Student: A phenylalanine on one of the target's helices faces our nanobody. What are we starting from?

The target, a glutamate ligase domain-containing protein from Eubacteriales: MPARIEVLRRHPLLLLDGCHNPDGAKMLAATLTRADFEENLVGVLGVLADKDYKDMLVRSGPCFAKIYTVTPNCPRALSAEELQKEARFHTDAEAADSVADAIRKAVDYADENNLAGVVVCGSLYLAAEARPLLLKEAEK

The starting nanobody, numbered sequentially: QVQLVESGGGLVQAGGSLRLSCAASGSDFRIHRMGWYRQAPGKQRELVAAILSSGSPAYADSVKGRFTLSRDNAKNTVYLQMNSLKPEDTAVYYCNVIARDEYWGQGTQVTVSS

In silico complex, binder last:
Amino acid sequence: MPARIEVLRRHPLLLLDGCHNPDGAKMLAATLTRADFEENLVGVLGVLADKDYKDMLVRSGPCFAKIYTVTPNCPRALSAEELQKEARFHTDAEAADSVADAIRKAVDYADENNLAGVVVCGSLYLAAEARPLLLKEAEK
Amino acid sequence: QVQLVESGGGLVQAGGSLRLSCAASGSDFRIHRMGWYRQAPGKQRELVAAILSSGSPAYADSVKGRFTLSRDNAKNTVYLQMNSLKPEDTAVYYCNVIARDEYWGQGTQVTVSS
């Protein structure tokens, strides 16, 4: 089974997904499209360098109005800067200094632009790091 | 649902120019991205240039400053103007469209002789 989708808050959306391959990204995108979130979300993406992140972006990229890229806390991480170079082919993309910084910026950007919310995805390492931060955000 | 017709490839000497075009037709009305990939013999297919629904183009570093991507929305057509061509640009160029699904053209050969 691909990594599962976890909704931490519905309005505005805070969604966490541990997907790390194109099939998982396609499943995420289908779920988001069915819920009418196309181009109405901000992504926080971090991937491992050995994953097919280019094809993941093809599958999930249409869901996002903006992507913040991050470096997961893992030796095999693709840097936020390297991921941004690919993400810019899909949407407005900005490398962030940390997962916490990216989540803050993503939430602020979604609010300022009246978007539906934030999705954090791209690896299990990012999902693990981001989950407590997103839970704290959801309490607000 | 979306069909792509590519044209404009051919043989050209180094330093020359070519213009590729790709016209999209079909029943899928929302196109999120149109662009070009290329594949040289024995190499992986690589993204060359893409234009988003916003109209902003993005380019691979290897072609930036030499290639220009533009879009005619009335015709659902993208054009890739390729200037200052190098032998390293020799490849089959594939039109790519991301709409509800991902669509590919049949490919057009570009050959740059020294």

Tutor: That is the target's Phe89. All structures and outcomes here are computed, with no experimental confirmation. Changed residues are the binder's, and the partners they touch are the target's.

Student: Arg30 in CDR1 salt-bridges Glu39, and Ala58 in CDR2 rests against Phe89. Is predicted binding enhanced by Arg30 to Ser with Ala58 to Val?

Tutor: No, greatly diminished, with no reliable placement. Serine cannot keep the salt bridge and valine may crowd Phe89; either could be responsible.

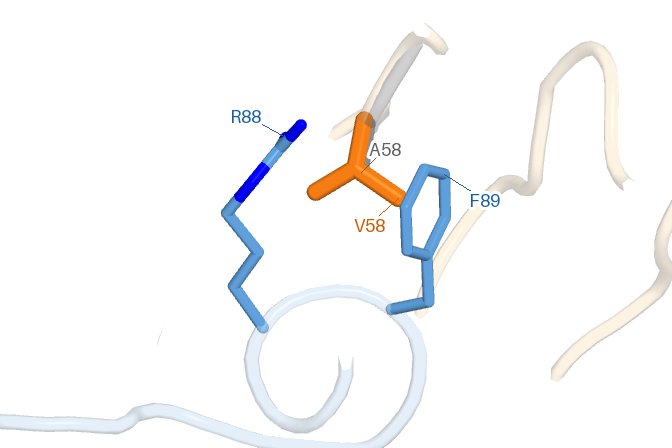
Ala58 to Val overlaid on the earlier pose near Arg88 and Phe89, with the old side chain gray, the new orange and the target blue. In every panel, a dashed line is a polar contact in that particular model; a bond that most other predictions lack is treated as absent in the text.

Student: Glu102 in CDR3 lies near the like-charged Asp55. With Arg30 to Gln and Glu102 to Asp, should we expect improvement?

Tutor: No, expect a steep decline and an uncertain pose. Position 30 again loses its positive charge, which Glu39 may need.

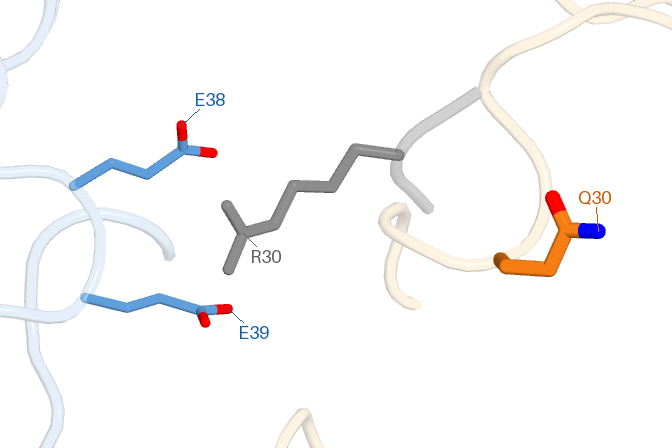
Arg30 to Gln overlaid on the earlier pose near Glu38 and Glu39.

Student: Ser53 grazes Glu39, and Ile98 contacts Val58. Your verdict on Ser53 to Asn with Ile98 to Trp?

Tutor: Neither help nor hindrance, as predicted. Asn53 hydrogen-bonds to Glu39, Trp98 bonds to Glu38 and leans on Arg59 and Pro62, and the binder's Arg100 pairs with Glu38. Extra contacts need not mean improvement.

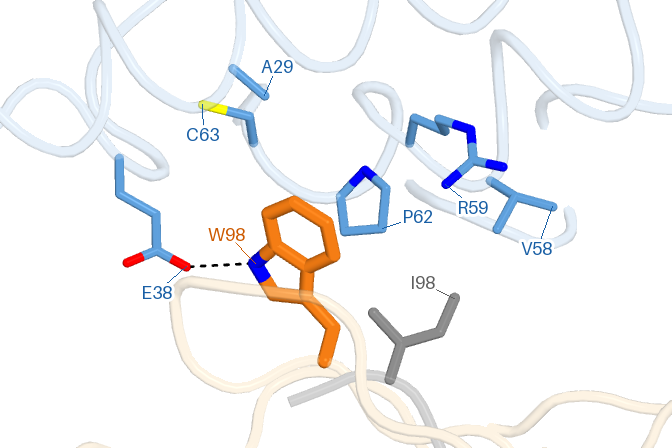
Ile98 to Trp with Glu38, Val58, Arg59 and Pro62.

Student: Arg33 brushes Phe89 and His90, while Tyr59's backbone bonds to Arg88. Do Arg33 to Phe and Tyr59 to Leu enhance modelled binding?

Tutor: No, it falls sharply, and the pose is unresolved. The old contacts don't explain why.

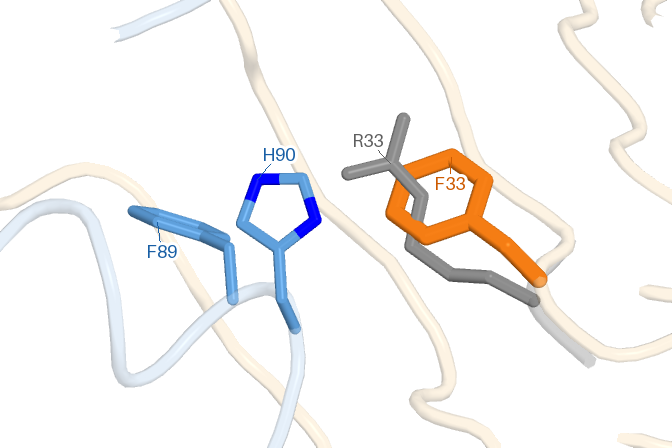
Arg33 to Phe overlaid on the earlier pose near Phe89 and His90.

Student: Leu52 sits against His90 and Thr91. Should we expect gains from Leu52 to Phe, with Glu102 to Ile near Asp55?

Tutor: No, expect a large decline, without a dependable pose. The ring may be too bulky, though Ile102 could share the blame.

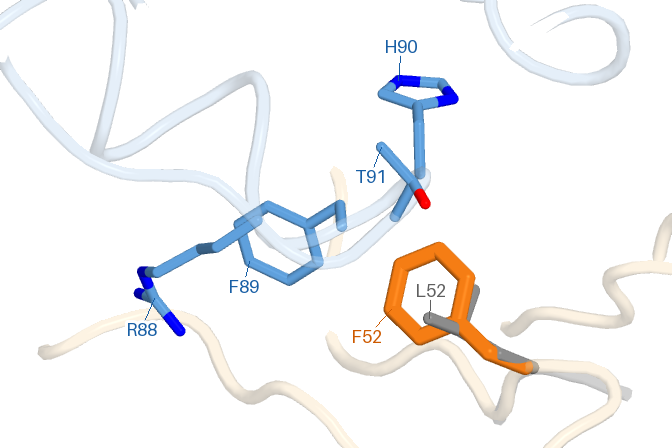
Leu52 to Phe overlaid on the earlier pose near His90 and Thr91.

Student: His32 bonds to Glu38 and Glu39 and touches Pro62. Would His32 to Arg, with Arg33 to Asp beside His90, help or hinder?

Tutor: A major predicted hindrance, with no trustworthy placement. Arginine may not fit histidine's niche, and aspartate adds negative charge near an acidic patch.

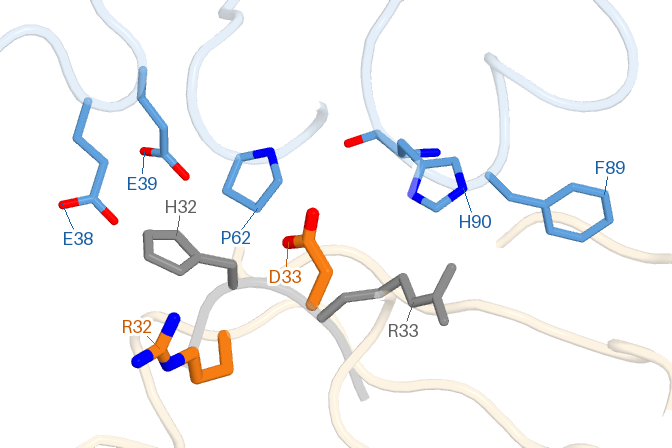
His32 to Arg and Arg33 to Asp overlaid on the earlier pose near Glu38, Glu39 and His90.

Student: Ser54 and Ser56 in CDR2 make no lasting contact. Is predicted binding enhanced by Ser54 to Asn with Ser56 to Lys?

Tutor: Yes, and this mutant becomes the current lead. Asn54 still lacks a steady partner, but Lys56 salt-bridges Asp92, probably because it supplies both reach and opposite charge.

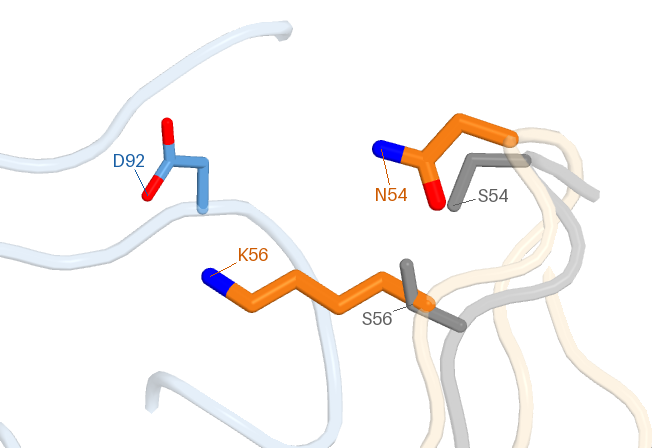
Ser56 to Lys and Ser54 to Asn with Asp92.

Student: Arg30 still pairs with Glu39, and Ile98 meets Val58. Should we expect improvement from Arg30 to Lys with Ile98 to Val?

Tutor: Yes, improvement is expected, and both changes enter the current lead. Lys30 keeps the bridge, and Val98 shifts to Pro62. The binder's Arg33, Ala50 and Arg100 settle against His90, Phe89 and Glu38 respectively. Smaller side chains may allow closer seating.

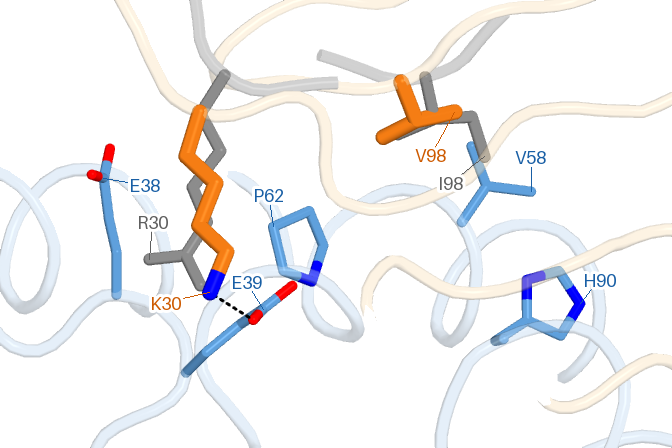
Ile98 to Val and Arg30 to Lys with Glu39, Val58 and Pro62.

Student: Ser53 now bonds to Glu39, and Glu102 skims Val58. What about Ser53 to Thr with Glu102 to Leu?

Tutor: A large predicted hindrance. Leu102 meets Val58 and Arg59, but Thr53 loses the bond, and the binder's Ala58, Val98 and Arg100 lose contacts. Despite new polar links elsewhere, the fit seems disturbed.

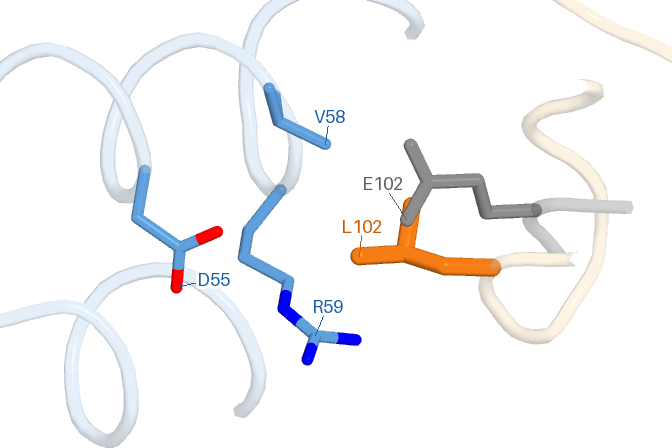
Glu102 to Leu with Asp55, Val58 and Arg59.

Student: Lys30 bridges to Glu39, and Ala58 nestles against Arg88 and Phe89. Do Lys30 to Arg and Ala58 to Met enhance predicted binding?

Tutor: No, it is greatly diminished, and the placement is unclear. Arginine served earlier, so crowding by methionine is the likelier cause.

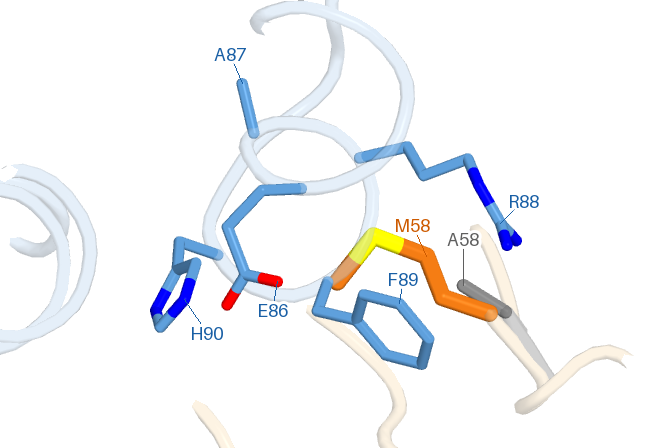
Ala58 to Met overlaid on the earlier pose near Arg88 and Phe89.

Student: His32 now bonds to Glu39 and the backbones of Gly61 and His90, and Leu52 covers His90 and Thr91. Should His32 to Arg with Leu52 to Ser improve things?

Tutor: No, expect a steep decline. Arg32 turns to Thr33 and Glu38, Ser52 bonds to His90's backbone but leaves Thr91, and the binder's Val98 loses Pro62. New salt bridges to Glu38 apparently cannot replace the snug fit.

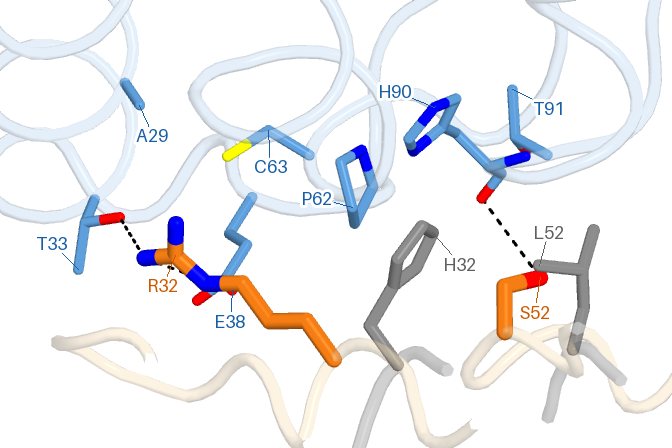
His32 to Arg and Leu52 to Ser with Thr33, Glu38, His90 and Thr91.

Student: Phe29 has no steady partner, Arg33 bonds to Phe89 and His90, and Arg100 bridges to Asp36 and Glu38. Your verdict on Phe29 to Tyr, Arg33 to Ser and Arg100 to Tyr?

Tutor: A predicted help, and all join the current lead. Both tyrosines lie against Phe37, with Tyr29 also reaching Arg34. Ser33 makes little contact, while the binder's His32 gains Thr91 and Lys30's backbone bonds to Glu38. Aromatic packing may outweigh the lost bridges, but no change is isolated.

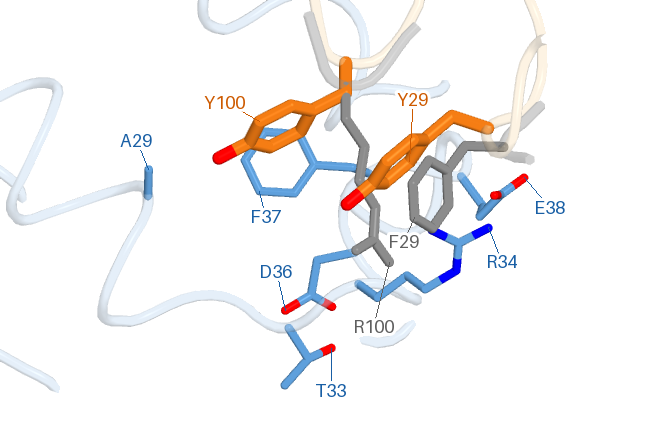
Arg100 to Tyr and Phe29 to Tyr with Arg34, Asp36, Phe37 and Glu38.

Student: Leu52 spans His90 to Asp92, Ala58 touches Arg88 and Phe89, and Glu102 meets Val58. Is modelled binding enhanced by Leu52 to Ile, Ala58 to Ile and Glu102 to Arg?

Tutor: No, it drops heavily, with no credible pose. Enlarging position 58 is again a suspect, though not the only one.

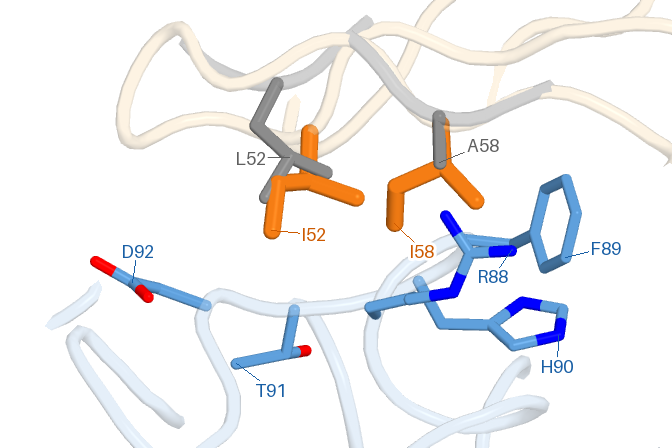
Leu52 to Ile and Ala58 to Ile overlaid on the earlier pose near Phe89, His90 and Thr91.

Student: Asp28 grazes Arg34 and Glu38, and Tyr59 keeps its backbone bond to Arg88. Should we expect gains from Asp28 to Gln with Tyr59 to Arg?

Tutor: No, expect a large decline and an unsettled pose. Arg59 might be repelled by the target's Arg88, or the lost ring may matter.

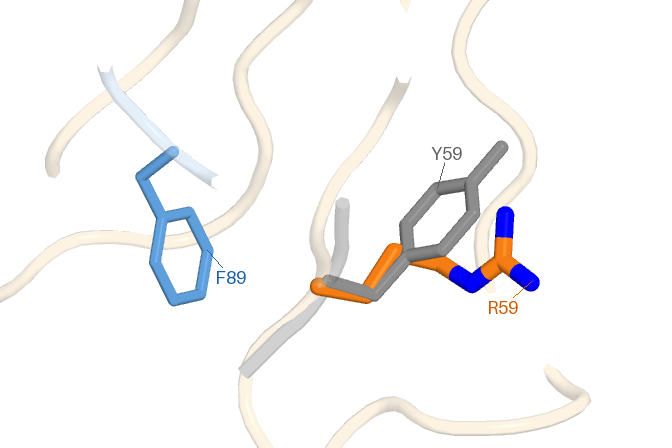
Tyr59 to Arg overlaid on the earlier pose near Phe89.

Student: Lys56 pairs with Asp92. Would Lys56 to Arg, with Tyr59 to Ile by Arg88, help or hinder?

Tutor: A severe predicted hindrance, with the placement in doubt. Position 56 keeps its charge, so suspicion leans toward losing the ring at 59.

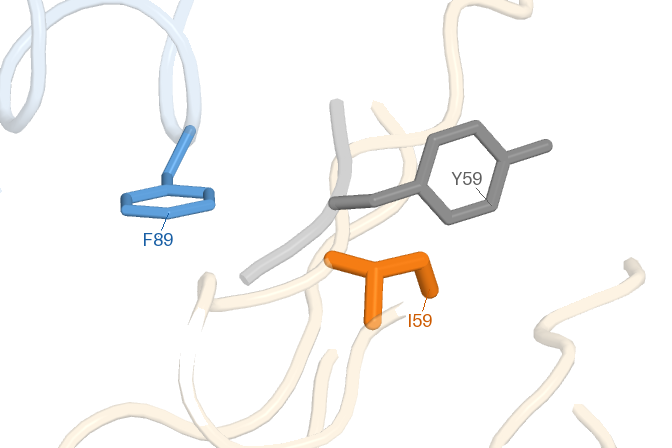
Tyr59 to Ile with Phe89.

Student: Tyr29 rests on Arg34 and Phe37. Do Tyr29 to Arg and Tyr59 to Phe, again by Arg88, enhance predicted binding?

Tutor: No, it is essentially unaltered, so the current lead stays. Arg29 only brushes Glu38, which loses its bond to the binder's Lys30, so Tyr29's packing looks dispensable. Phe59 keeps the backbone bond, suggesting a ring there supports the binder's local shape.

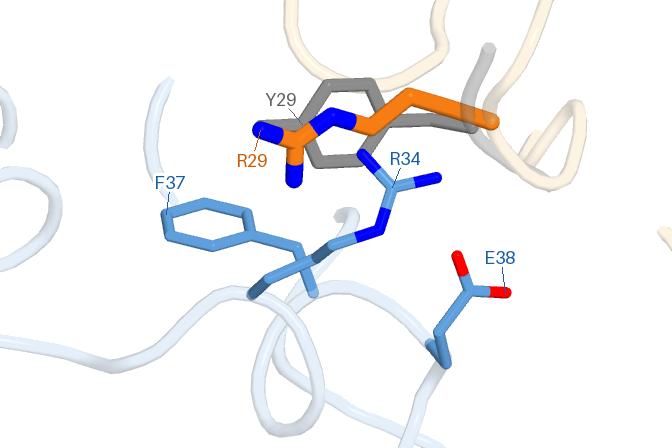
Tyr29 to Arg with Arg34, Phe37 and Glu38.

Student: Which design is best overall?

Tutor: The one carrying Tyr29, Lys30, Ser33, Asn54, Lys56, Val98 and Tyr100. It is predicted to be far better than the start, with a confident interface in which Asn54 also bonds to Asp92.

Its sequence: QVQLVESGGGLVQAGGSLRLSCAASGSDYKIHSMGWYRQAPGKQRELVAAILSNGKPAYADSVKGRFTLSRDNAKNTVYLQMNSLKPEDTAVYYCNVVAYDEYWGQGTQVTVSS

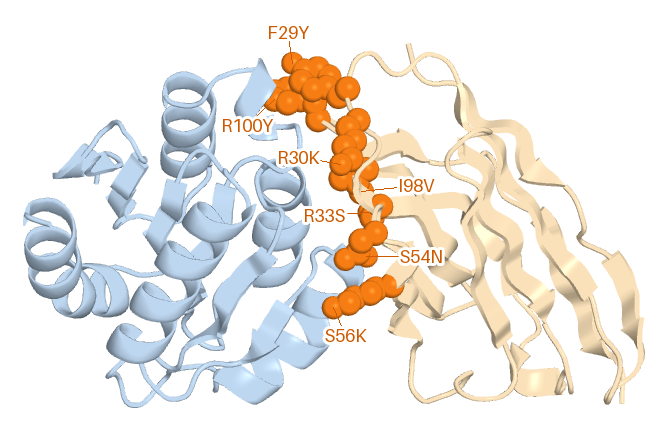
The final complex, with the target pale blue, the binder pale orange and changed side chains as orange spheres.

Student: What does this target want?

Tutor: The predictions favor positive side chains at binder positions 30 and 56, facing Glu39 and Asp92, and histidine at 32, bonding among Glu39, Gly61, His90 and Thr91. They favor small Ala58 against Phe89, Leu52 over His90 and Thr91, Ser53 bonding to Glu39, compact Val98 on Pro62, Tyr100 on Phe37 and an aromatic ring at 59. They disfavor losing the charge at 30, arginine at 32, bulk at 58 and replacing Leu52 or Glu102, although each was tried only alongside other changes.